Researcher: The target is a bacterial DUF3540 domain-containing protein, with the sequence MLSETTTAVAPATLLEIRDGRLLLQLPERQAWASLALAFPYSPEIGDVLLAIGDEDVYVIGVLAGRGKTLLKTQGELELAADHITIRAEQGVKIKGVNVEIEADKLEFAARAVFERFVDAYRWAKGVVQNSAARVRTLVTGAYTVQAETIVEQAEKDVKIDGRHIHLG

The starting minibinder is GKNIVLTIKLRKEGGRVRVRVEIKRSPNDREVETEEFDADNPEGILRFIARHARAYLKEFGLSEFIVSNLVQDILAVIRAKLAKALQ

Modeller: All structures and changes in binding here are predictions, not measurements.

Researcher: K2Y replaces the binder's loop residue Lys2, which only grazes the target's Ala10, Pro11 and Pro27. Is it predicted to improve binding?

Modeller: No, it is a large regression, and the starting design remains the reference for comparison. The variant cannot be placed reliably on the target. A bulky ring may be hard to fit here, though such faint original contacts explain little.

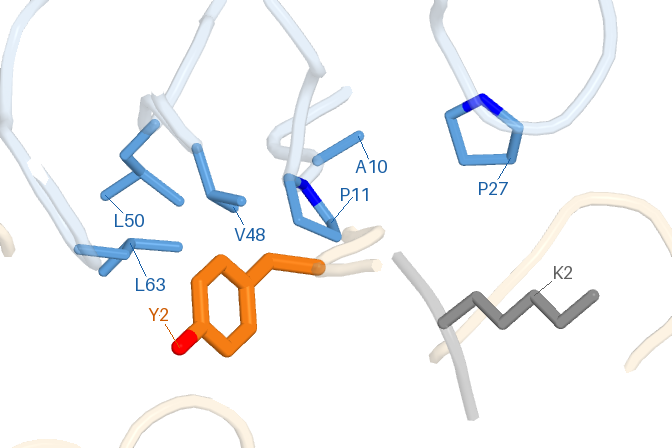
K2Y overlaid on the earlier pose near target Ala10, Pro11 and Pro27, with the old side chain gray, the new one orange and target residues blue. Dashes in these pictures mark polar contacts in a single prediction; the description keeps to bonds found in a majority of the models.

Researcher: Take N3S, I4V and L57V together. Binder Asn3 touches target Ala10, Ile4 contacts target Val9 and shares a backbone hydrogen bond with it, and Leu57 in the first helix meets target Leu50. Is computed affinity enhanced?

Modeller: No, it is greatly diminished, with no trustworthy bound arrangement. Each side chain shrinks, so lost packing is plausible, but no single substitution can be blamed.

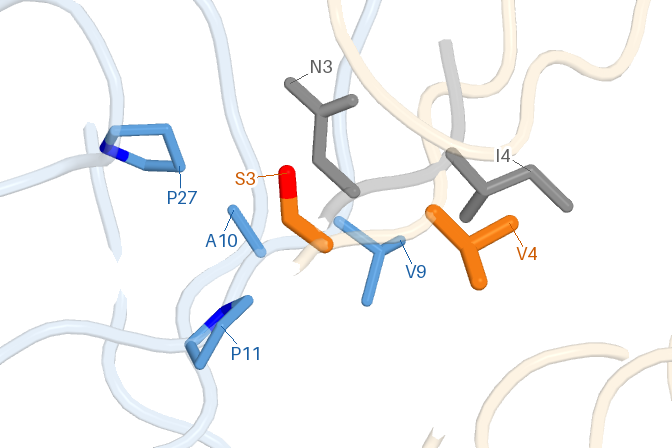
I4V and N3S overlaid on the earlier pose near target Val9, Ala10, Pro11 and Pro27.

Researcher: Does L62F, at a binder loop leucine that brushes target Leu63, make the modelled binder less effective?

Modeller: Yes, far less effective, and its position on the target becomes uncertain. The loop may lack room for a rigid ring, but the contacts don't establish that.

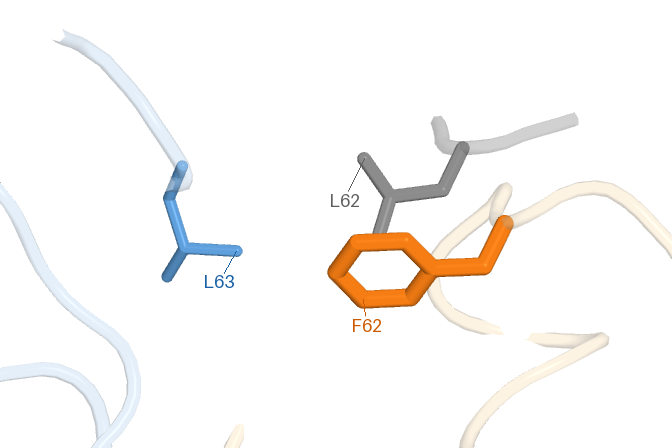
L62F beside target Leu63.

Researcher: Binder Phe60, in the first helix, rests against target Pro11 and Leu63. Is F60M a predicted improvement?

Modeller: No, binding is neither better nor worse. Methionine keeps Leu63 and trades Pro11 for target Leu50, while binder Asp73 gains contact with target Ile60. A flexible hydrophobic chain apparently serves this greasy patch as well as the ring.

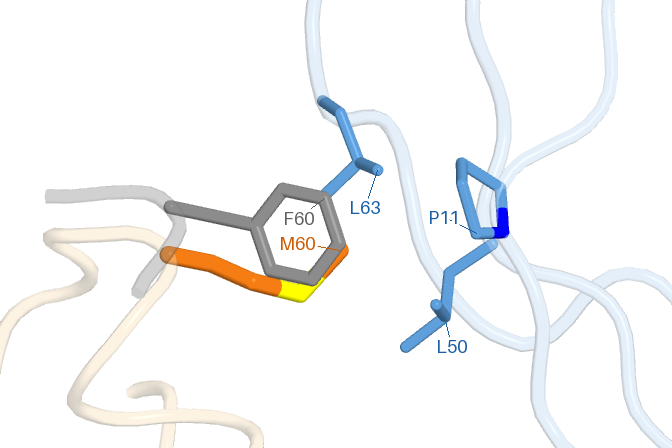
F60M with target Pro11, Leu50 and Leu63.

Researcher: Binder Ile8, in the first strand, makes a backbone hydrogen bond with target Thr5. Does I8Y enhance expected affinity?

Modeller: No, it is comparable. Tyrosine keeps the bond and lies against target Thr5 and Thr7. Binder Ile78 also reaches target Thr7, but binder Lys81 loses it, and binder Thr7 loses its hydrogen bond to target Thr6. The gains and losses may cancel.

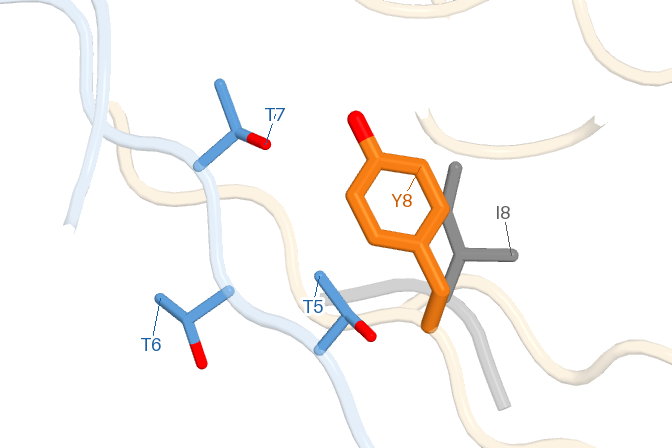
I8Y with target Thr5, Thr6 and Thr7.

Researcher: Binder Val77, in the second helix, touches target Ile52. Does V77F leave the binder less effective in the prediction?

Modeller: No, more effective, and this variant becomes the reference. Phenylalanine keeps Ile52 and extends to target Thr7, Gly53 and Tyr58. Binder Asp73 and Ile78 pick up target Ile60 and Thr7 respectively, while binder Leu6 and Lys81 lose their side-chain contact with that threonine. The larger residue probably covers surface that valine cannot reach, helped by glycine's lack of a side chain.

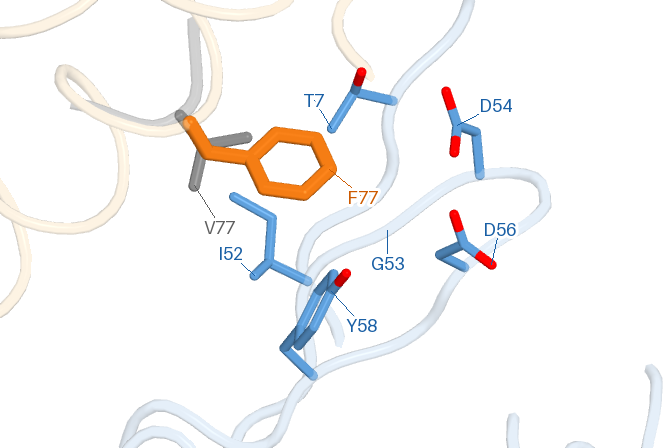
V77F with target Thr7, Ile52, Gly53 and Tyr58.

Researcher: Now V5S, R11M and F77L. In the binder's first strand, Val5 skims target Thr6, Thr7 and Ala8, and Arg11 skims target Met1 and Leu2. Phe77 has the contacts just described. Does modelled binding improve?

Modeller: No, it stays about level, so the reference stands. Binder Ser5 meets target Ala10, Met11 meets target Glu4, and Leu77 retains only target Ile52. The strand pairing also slides by two residues: binder Leu6 replaces Ile4 opposite target Val9, and binder Ile8 bonds to target Thr7. That rearrangement might offset the smaller footprint at 77, but the effects cannot be separated.

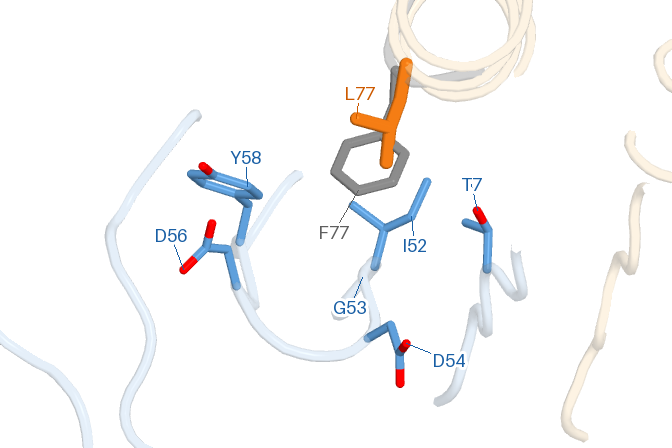
F77L with target Thr7, Ile52, Gly53 and Tyr58.

Researcher: In the reference, binder Phe60 contacts target Leu63. Does F60P enhance computed affinity?

Modeller: No, it is sharply diminished, and no dependable complex emerges. Unlike methionine, proline cannot donate a helical backbone hydrogen bond and has little reach, so it probably distorts the helix and gives up the contact.

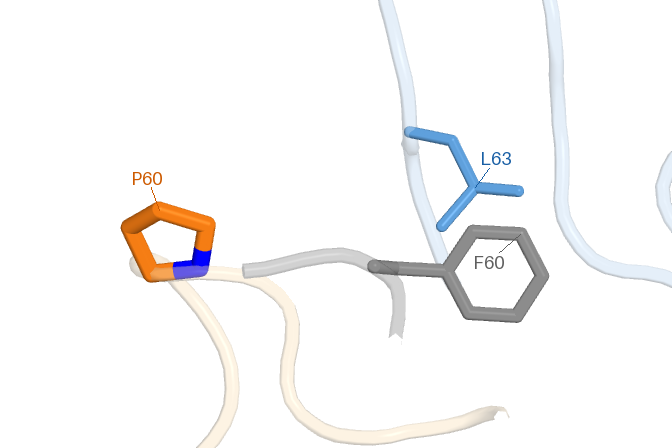
F60P overlaid on the earlier pose beside target Leu63.

Researcher: F77Y adds a hydroxyl to the binder ring that covers target Thr7, Ile52, Gly53 and Tyr58. Is the binder expected to be less effective?

Modeller: No, equally effective, and Phe77 stays. Tyrosine touches the same residues, suggesting that the ring does the work and the hydroxyl is merely tolerated.

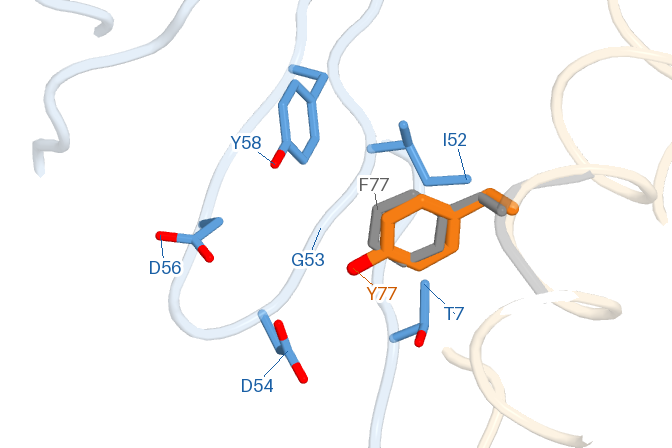
F77Y with target Thr7, Ile52, Gly53 and Tyr58.

Researcher: Consider K2I, L57F and F77H. Binder Lys2 lightly touches target Ala10 and Pro11, Leu57 now only grazes target Leu50, and Phe77 covers its usual patch. Is this a predicted improvement?

Modeller: No, it is neither better nor worse, and none is kept. Binder Ile2 skims Pro11, Phe57 settles against Leu50, and His77 holds only target Thr7 and Ile52. The strand slides again, pairing binder Leu6 with target Val9 and bringing binder Val5 to target Ala10 and Pro27. These gains may compensate for histidine's reduced coverage. Position 2 evidently need not be lysine, at least in this combination.

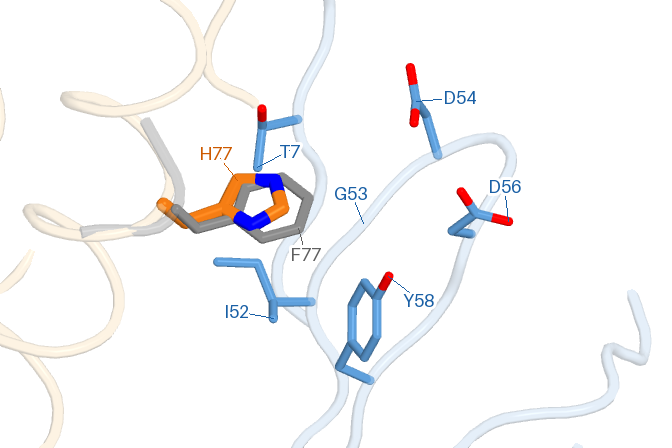
F77H with target Thr7, Ile52, Gly53 and Tyr58.

Researcher: Binder Leu10, in the first strand, forms backbone hydrogen bonds with target Leu2 and Ser3. Does L10F enhance modelled affinity?

Modeller: No, it is diminished, so leucine stays. Phenylalanine bonds to and leans on Ser3, but the bond to Leu2 disappears. Binder Lys9 also loses target Met1, and binder Val17 loses target Leu2. The ring may push the target's N-terminal end away.

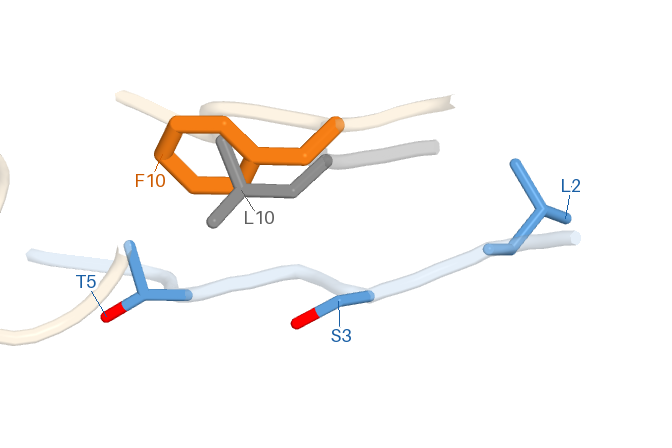
L10F with target Leu2, Ser3 and Thr5.

Researcher: Binder Ile4, just before the first strand, holds target Val9 through packing and a backbone hydrogen bond. Does I4M make the binder less effective, as computed?

Modeller: No, more effective, and it becomes the reference. Yet Met4 only brushes target Val9, Ala10 and Pro11. The strand slides, so binder Leu6 bonds to target Val9 instead of Thr7, and binder Val5 meets target Ala10 and Pro27. Binder Thr7 lets go of target Glu4 and Thr6. Losing a beta-branched residue, which suits strands, may favor the new pairing. However, similar slides brought no net gain in the combined variants, so the explanation is incomplete.

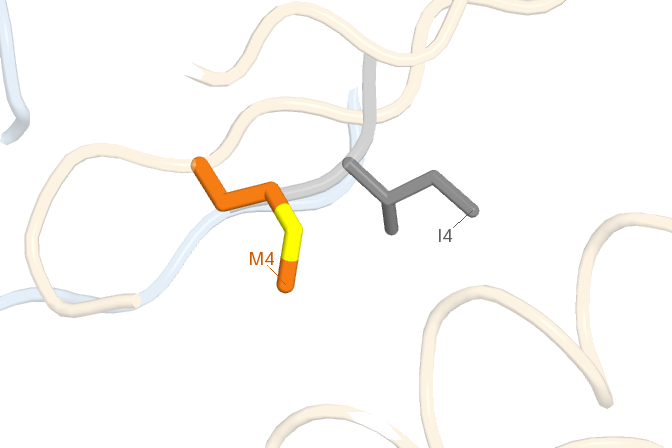
I4M with the old binder overlaid on the new pose, where no target residue is close enough to be drawn.

Researcher: What of R11H, D73A and A85L? Binder Arg11 now lies against target Glu4. In the second helix, Asp73 touches target Ile60 and Ala85 just reaches target Ser3. Does predicted binding improve?

Modeller: Yes, it improves, and all three enter the reference. Binder His11 hydrogen-bonds to Glu4 and the backbone of Ser3. Ala73 keeps Ile60 without putting a charge beside that hydrophobic side chain, and Leu85 spreads over target Leu2, Ser3 and Glu4. Each could help, but none is tested alone.

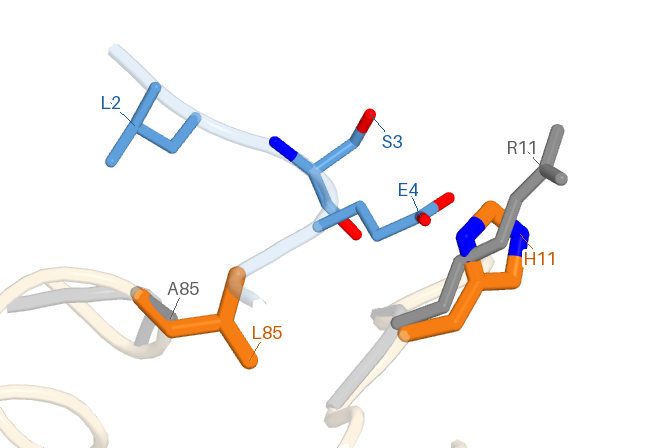
R11H and A85L with target Leu2, Ser3 and Glu4.

Researcher: Binder Leu6 contacts target Val9 through both its side chain and a backbone hydrogen bond. Does L6I enhance expected affinity?

Modeller: No, it is comparable, and leucine is retained. Isoleucine preserves both interactions, so branching seems to matter little here.

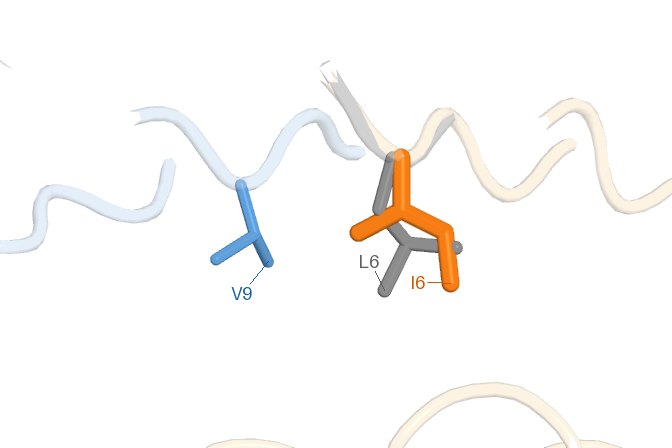
L6I beside target Val9.

Researcher: Binder Ile78, in the second helix, sits against target Thr7. Does I78L make the modelled binder less effective?

Modeller: No, equally effective, leaving the reference unchanged. Leucine keeps the contact, probably because it offers similar size and hydrophobicity.

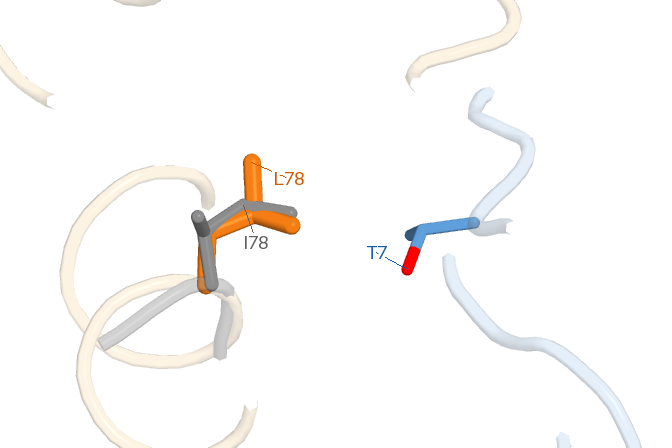
I78L beside target Thr7.

Researcher: Which design is best overall?

Modeller: The one carrying I4M, R11H, D73A, V77F and A85L. It has a confidently modelled interface and is predicted to bind far better than the start. Its sequence is GKNMVLTIKLHKEGGRVRVRVEIKRSPNDREVETEEFDADNPEGILRFIARHARAYLKEFGLSEFIVSNLVQAILAFIRAKLAKLLQ

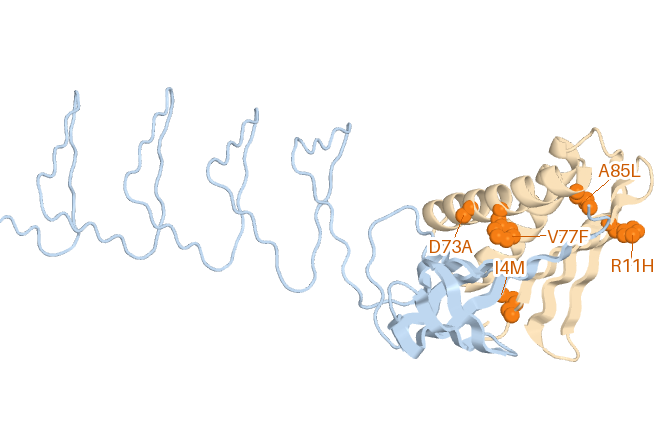
The final complex, with the target pale blue, the binder pale orange and side chains that differ from the start as orange spheres.

Researcher: What does this target want from a binder?

Modeller: The predictions favor a strand paired along the target's N-terminal stretch, with binder Leu6, Ile8, Leu10 and Lys12 bonding through their backbones to target Val9, Thr7, Thr5 and Ser3 respectively. Methionine is preferred to isoleucine at binder position 4. Polar groups complement the target's acids: binder Lys9 and His11 meet Glu4, Lys24 meets Glu28, and Lys81 meets Asp54.

The helices supply mostly hydrophobic cover. Binder position 77 favors phenylalanine or tyrosine over valine against target Ile52, Gly53 and Tyr58, while 60 accepts phenylalanine or methionine against target Leu63. Binder Tyr56 and Ile74 contact target Val9, Leu70 covers target Leu50, and either leucine or isoleucine suits binder positions 6 and 78. Binder His11, Ala73 and Leu85 are supported only as a set.

The predictions disfavor proline at binder position 60, the aromatic substitutions tried at 2, 10 and 62, and shrinking 3, 4 and 57 together.